Student: What is the target, and where does the binder sit on it?

Tutor: It is the sulfur carrier subunit of molybdopterin synthase from Acidobacteriota. The site combines hydrophobic side chains on its strands with charged and aromatic loop residues and the C-terminal tail.

Student: Here is the target sequence: MPASTAKENIEIDLLFFGATADISGVRRVKRRVSPEIKVSKMLEQVLGEYPKLSTLKLLVSLNREYSTGHEIIHDNDELAIFTAVSGG

And here is the starting design, a 93-residue minibinder: MNFLKKLFSKENQKKMIKVAKKFFEKLDKKGEFDEKAFKEFMKELKKIIPELKELEDKIKKSVKKIFEDGEDPEDQALIIQVQIAYQAMEYFQ

Here is the predicted structure of the unmutated complex.
């Protein structure tokens, strides 16, 4: 029985597509992160891990919905990272 | 600014991704871009967010690039949904 697990790290899926997948070297990876982390803060951590992503204009979805960065990430959430499609 | 609220509505985003998935499934079956299918896609999107008529050309260019990238239709639908949100914020800010 869990005794005192409030504010434990959560686990999320990170997904990368197109040029972001080329830079990260993976399409999908699981990460343990602080509970109640904002999308914008998680993106900062991703950029720290994959610095070449900073050369791209990044767009982010949380659970398959466009994210402005202000949302709180919860356990088992899916965060997808894209680059803007140019020309458009 | 009301259309941006409609665009970011969880309900509307779910409707749009369903419409986009069906569209990319049609393109996948055909194996190439289909102008008729694209017009139907835009017709369905405009029922949800009429203001998207202003972005039709930009959406078309994005669809073509996303389709050419070869991801499966479900991922293509996610990608175009995020692109439309970005284009709308850029165009109407």
């Amino acid at each position: 029985m869990p005794a005192s697990t409030a504010k434990e790290n959560i686990e999320i899926d990170l997904l990368f597509f197109g040029a972001t997948a080329d830079i990260s070297g993976v399409r999908r990876v699981k990460r343990r992160v602080s509970p109640e982390i904002k999308v914008s803060k998680m993106l900062e951590q991703v950029l720290g891990e994959y610095p070449k992503l900073s050369t791209l204009k990044l767009l982010v979805s949380l659970n398959r919905e466009y994210s402005t960065g202000h949302e709180i990430i919860h356990d088992n959430d899916e965060l997808a990272i894209f680059t803007a499609v140019s020309g458009g | 600014m009301n259309f941006l609220k409609k665009l970011f509505s969880k309900e509307n985003q779910k409707k749009m991704i369903k419409v986009a998935k069906k569209f990319f499934e049609k393109l996948d079956k055909k194996g190439e871009f289909d102008e008729k299918a694209f017009k139907e896609f835009m017709k369905e999107l405009k029922k949800i967010i009429p203001e998207l008529k202003e972005l039709e050309d930009k959406i078309k260019k994005s669809v073509k690039k996303i389709f050419e990238d070869g991801e499966d239709p479900e991922d293509q639908a996610l990608i175009i949904q995020v692109q439309i949100a970005y284009q709308a914020m850029e165009y109407f800010q």

How do they meet?

Tutor: Binder helix 5 lies across the target's Phe17, Leu59, Tyr66 and Phe82. All structures and binding changes here are computed predictions, not measurements.

Student: What happens with the binder mutations A85V and M89K?

Tutor: This variant ranks better and becomes the parent sequence, the one later mutations build on. Both helix 5 positions touch the target's Tyr66 before and after. Valine may fit the ring more snugly, or lysine may suit an exposed edge, but their effects can't be separated.

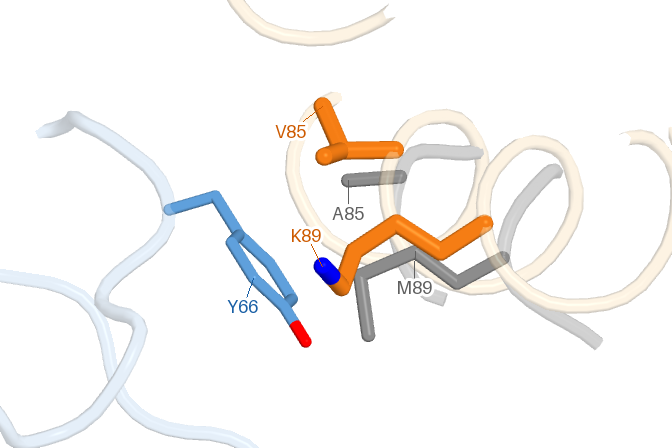
A85V and M89K beside Tyr66, with old side chains gray, new ones orange and target residues blue. In every panel, a dashed line is a polar contact in that particular model; a bond that most other predictions lack is treated as absent in the text.

Student: What about Y86M, in the same helix?

Tutor: It is predicted to bind more weakly, so Tyr86 stays. Tyrosine reaches the target's Lys57, Leu59 and Ala84, whereas methionine keeps only Leu59. A flat ring may cover this patch better than a flexible chain.

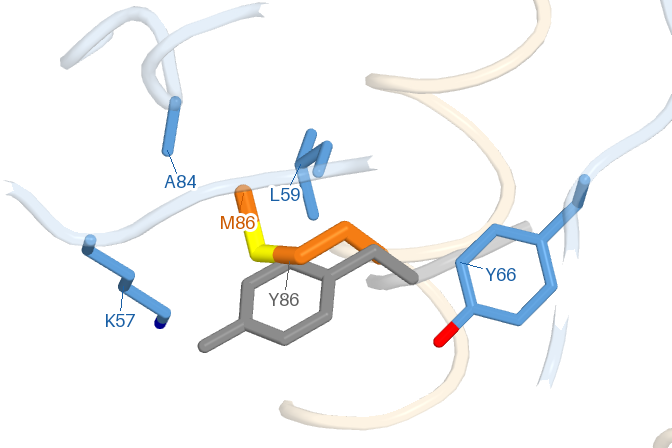
Y86M with target Lys57, Leu59, Tyr66 and Ala84.

Student: And K10R with K61E?

Tutor: The ranking hardly moves, and neither is kept. Arg10 in helix 2 adds a salt bridge to the target's Glu65, and Glu61 in helix 4 grazes target Ser86. Such surface contacts may gain little because water competes for them.

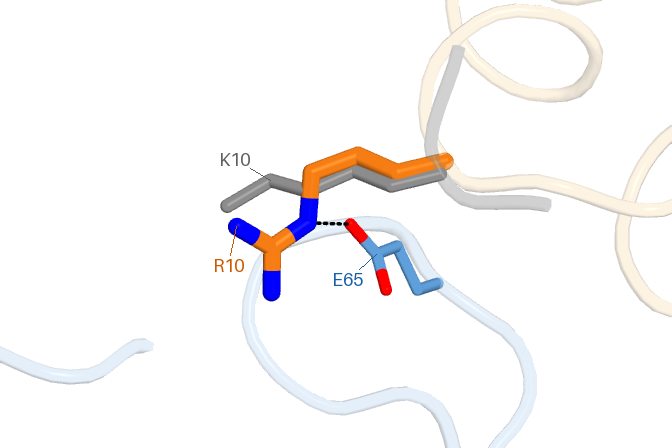
K10R beside target Glu65.

Student: Suppose K61E comes with L78V and V82L?

Tutor: That ranks worse and is dropped. In helix 5, the shorter Val78 keeps the target's Arg64 but loses its Phe82, while Leu82 trades target Leu59 for Ser61. Glu61 meets target Gly87. Disturbed hydrophobic packing is a plausible cause, though no mutation is isolated.

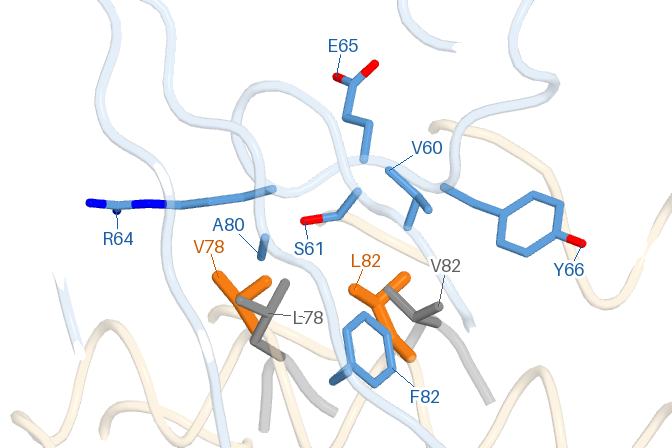
V82L and L78V near target Ser61, Arg64, Tyr66 and Phe82.

Student: What does L78M do?

Tutor: It is predicted to bind far more tightly and joins the parent sequence. Like leucine, methionine lies against the target's Arg64 and Phe82, but it also reaches Phe17. Its longer, unbranched chain and polarizable sulfur probably suit the space beside those aromatic rings.

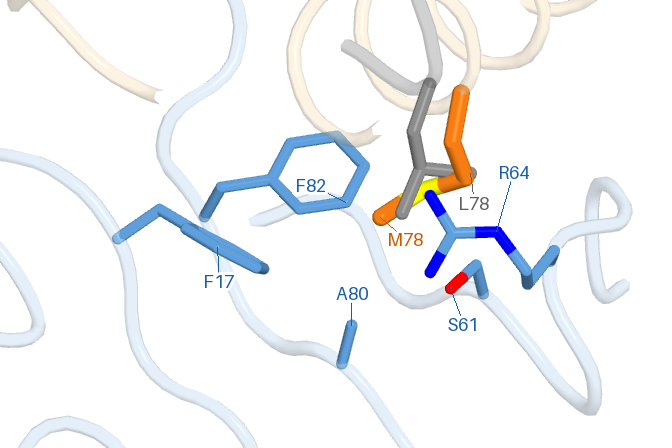
L78M with target Phe17, Arg64 and Phe82.

Student: And E35D?

Tutor: Predicted binding is essentially unchanged, so Glu35 remains. Neither acid makes a lasting target contact from this position in helix 3.

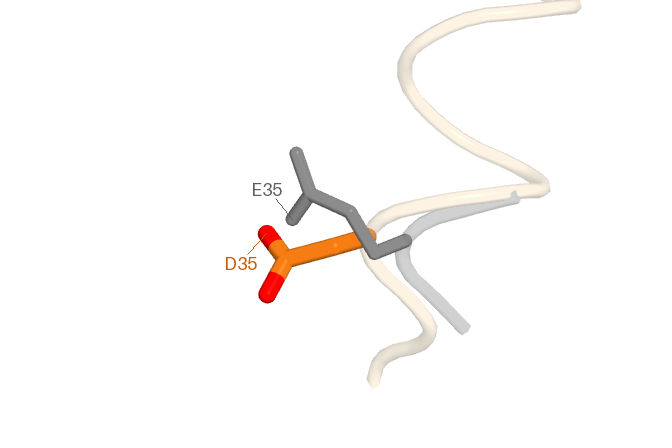
E35D, with no target residue close enough to draw.

Student: How do D28E, Y86H and Q87L fare together?

Tutor: They rank level with the parent sequence, which stands. Binder positions 28 and 87 have no stable target contact either way. His86 keeps target Leu59 but gives up tyrosine's hydrogen bonds to Lys57 and the Gly88 backbone. Met86 has much the same contacts yet ranks worse, so contacts alone don't explain this tolerance.

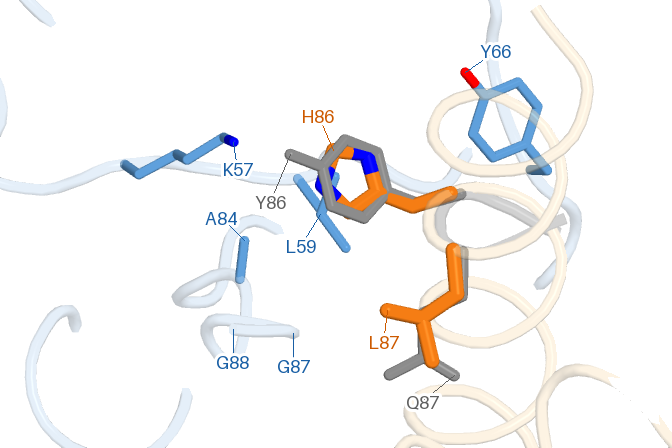
Y86H and Q87L near target Lys57, Leu59 and Gly88.

Student: What about M78G?

Tutor: This variant ranks far worse and is discarded. Glycine loses the target's Phe17 and Phe82 and only brushes its Arg64. It probably leaves a gap in the interface, and may also loosen helix 5.

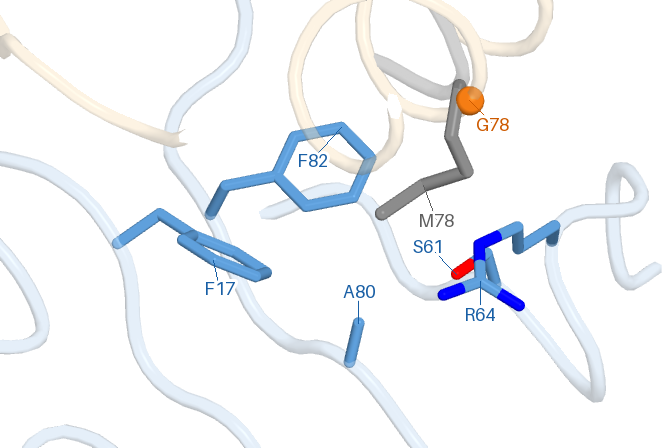
M78G with target Phe17, Arg64 and Phe82.

Student: And V85I on the binder?

Tutor: It ranks about the same, so valine stays. Both side chains rest on the target's Tyr66, and the extra carbon seems to add nothing useful.

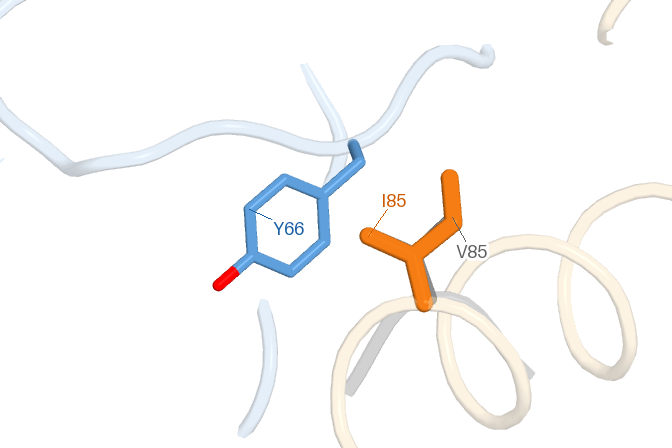
V85I beside target Tyr66.

Student: What comes of Y86F?

Tutor: Predicted binding holds steady, and the parent sequence keeps tyrosine. Phenylalanine loses the hydrogen bonds to target Lys57 and Gly88, but covers Lys57, Leu59 and Ala84. This suggests that the ring matters more than its hydroxyl.

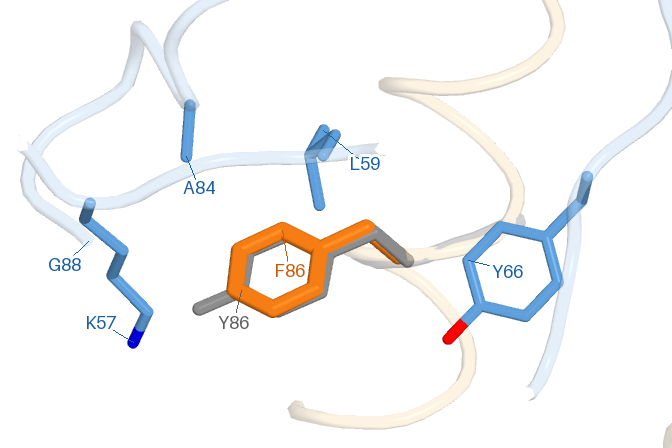
Y86F with target Lys57, Leu59, Ala84 and Gly88.

Student: How about D75E with M78S?

Tutor: The pair is predicted to bind far more weakly and is rejected. Small, polar Ser78 touches the target's Arg64 but neither phenylalanine. Glu75, also in helix 5, stays on target Phe17 but lacks aspartate's salt bridge to Arg64. The glycine result points toward position 78, though both mutations could contribute.

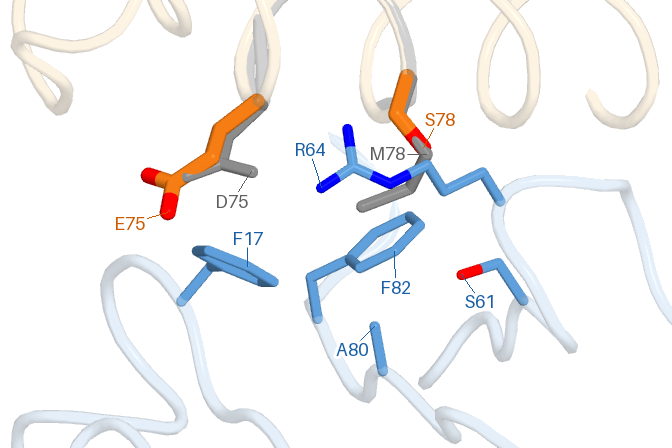
M78S and D75E near target Phe17, Arg64 and Phe82.

Student: And K10E, M78L and K89R?

Tutor: Together they rank far worse, and none is carried forward. Leu78 loses target Phe17, undoing the earlier gain. Glu10 replaces a salt bridge to the target's Glu65 with a nearby like charge, which may add repulsion. Arg89 touches target Tyr66, as lysine does.

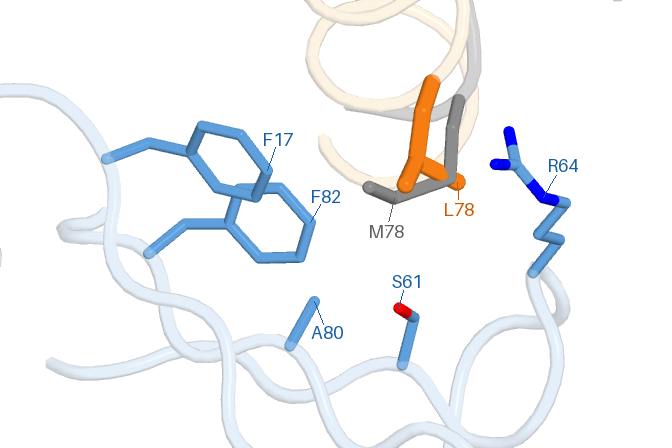
M78L with target Phe17, Arg64 and Phe82.

Student: What does K58E do?

Tutor: The ranking is much the same, and Lys58 stays. This helix 4 position only skims the target's tail, at Gly87 before and at Gly87 and Gly88 after, so its charge seems unimportant.

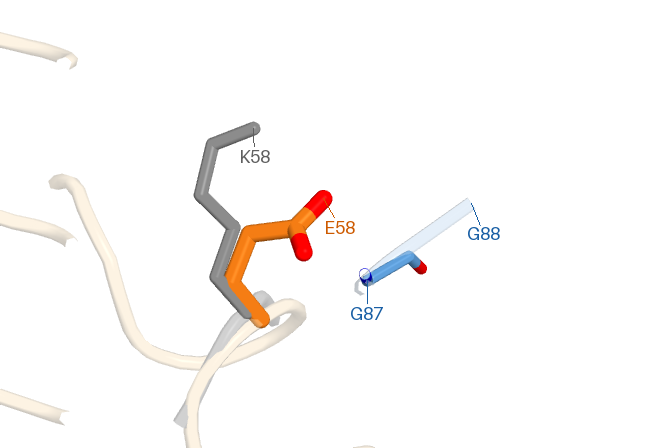
K58E near target Gly87 and Gly88.

Student: What about Q83Y with Y86W?

Tutor: They are predicted to bind more weakly, so both are left behind. The new rings each contact the target's Ala84 and Val85, but binder Gln83's hydrogen bond to that valine's backbone disappears. Binder Met78 also shifts from target Phe82 to Ala80, hinting that the combined bulk unsettles helix 5.

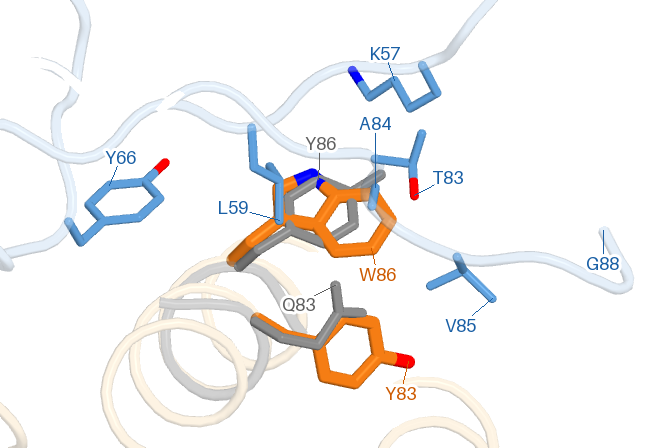
Y86W and Q83Y near target Lys57, Leu59, Ala84 and Val85.

Student: And E71L with D75T?

Tutor: This ranks far worse, and the parent sequence stands. Both positions still touch target Phe17. However, Glu71, in the loop before helix 5, no longer supplies a salt bridge to target Arg27 or a hydrogen bond to the Gly18 backbone, and Asp75's bridge to target Arg64 goes too. These arginines appear to favor acidic partners, though which loss matters more is unclear.

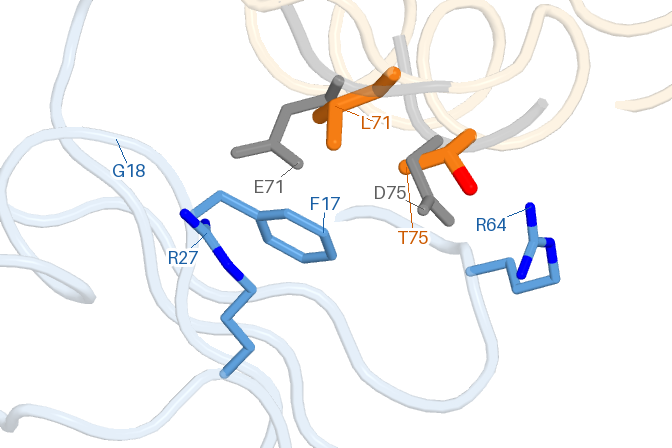
E71L and D75T with target Phe17, Gly18, Arg27 and Arg64.

Student: How do K10T, Q81A and E90N fare?

Tutor: The variant is predicted to bind more tightly and becomes the parent sequence. Thr10 sits against the target's Glu65, with a hydrogen bond replacing the salt bridge. In helix 5, Ala81 sheds glancing contacts with target Arg64, Glu65 and Tyr66, and Asn90 no longer skims target Gly88. Trimming marginal polar side chains may help, but no single mutation can take the credit.

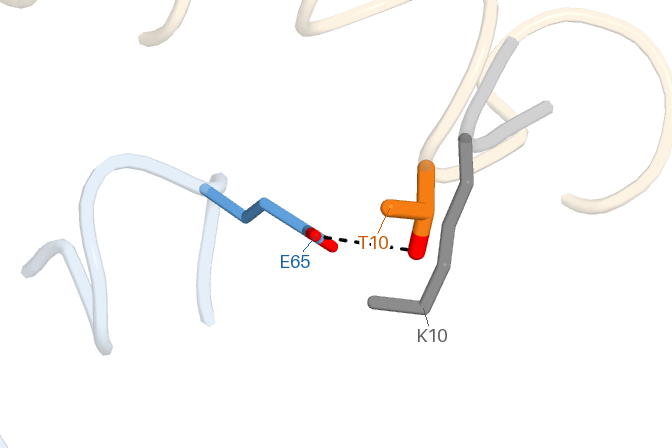
K10T beside target Glu65.

Student: What about S62A?

Tutor: It makes no real difference to the ranking and isn't kept. Either side chain meets the target's Val85 from helix 4, so the hydroxyl looks dispensable.

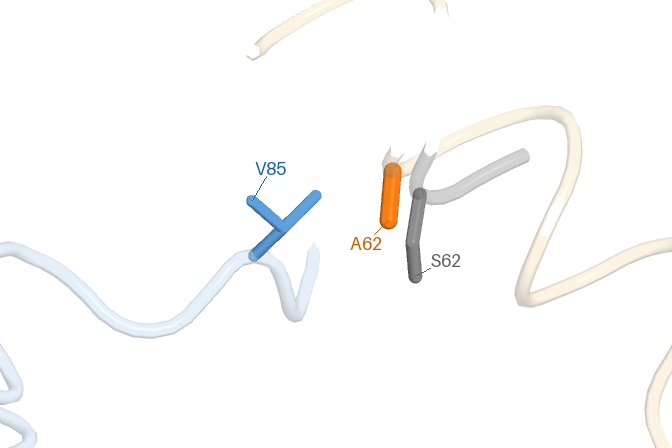
S62A beside target Val85.

Student: And T10K, S62A and Y86H together?

Tutor: They rank on a par with the parent sequence, which is retained. Lys10 touches target Glu65 without threonine's hydrogen bond, and Ala62 still meets target Val85. His86 keeps target Leu59 and trades Lys57 and Ala84 for Tyr66 and a hydrogen bond to the Gly88 backbone. The result cautions against crediting Thr10 alone for the previous gain.

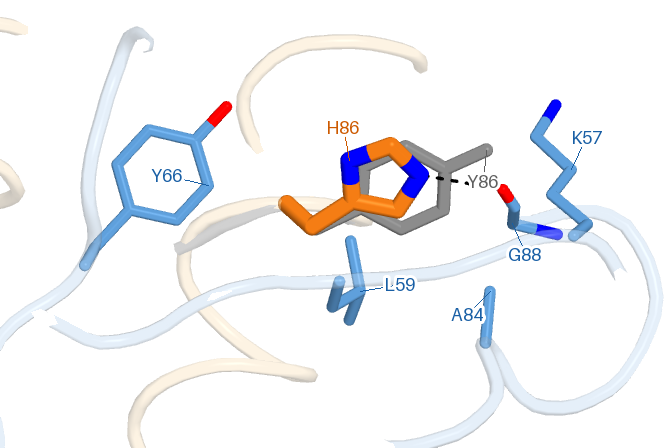
Y86H with target Leu59, Tyr66 and Gly88.

Student: Which design is best overall?

Tutor: The one carrying K10T, L78M, Q81A, A85V, M89K and E90N. It ranks far better than the start, and its interface is predicted with confidence. Its sequence is: MNFLKKLFSTENQKKMIKVAKKFFEKLDKKGEFDEKAFKEFMKELKKIIPELKELEDKIKKSVKKIFEDGEDPEDQAMIIAVQIVYQAKNYFQ

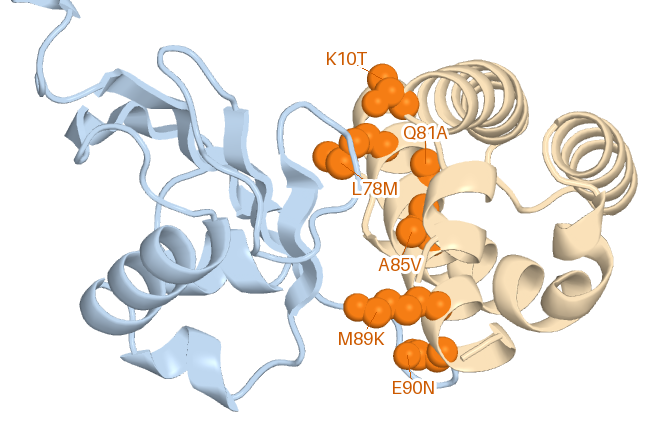
The final complex, with the target pale blue, the binder pale orange and side chains that differ from the start as orange spheres.

Student: So what does this target want from a binder?

Tutor: The predictions favor a hydrophobic helix face bordered by polar partners. The clearest preference is methionine at binder position 78, reaching the target's Phe17 and Phe82. Binder Ile79, Val82 and Val85 extend that face toward target Leu59 and Tyr66, with isoleucine equally acceptable at 85. Position 86 seems to suit a moderate ring: tyrosine, phenylalanine or, in the combinations seen, histidine.

At the border, they favor keeping the acidic Glu71 and Asp75 near the target's arginines, Gln83 against the backbone of its tail, and threonine or a basic residue at position 10 facing its Glu65.

They disfavor shorter side chains at 78 and methionine at 86. On the less direct evidence of combined mutations, they also argue against removing both acids, placing an acid opposite target Glu65, or enlarging positions 83 and 86 together.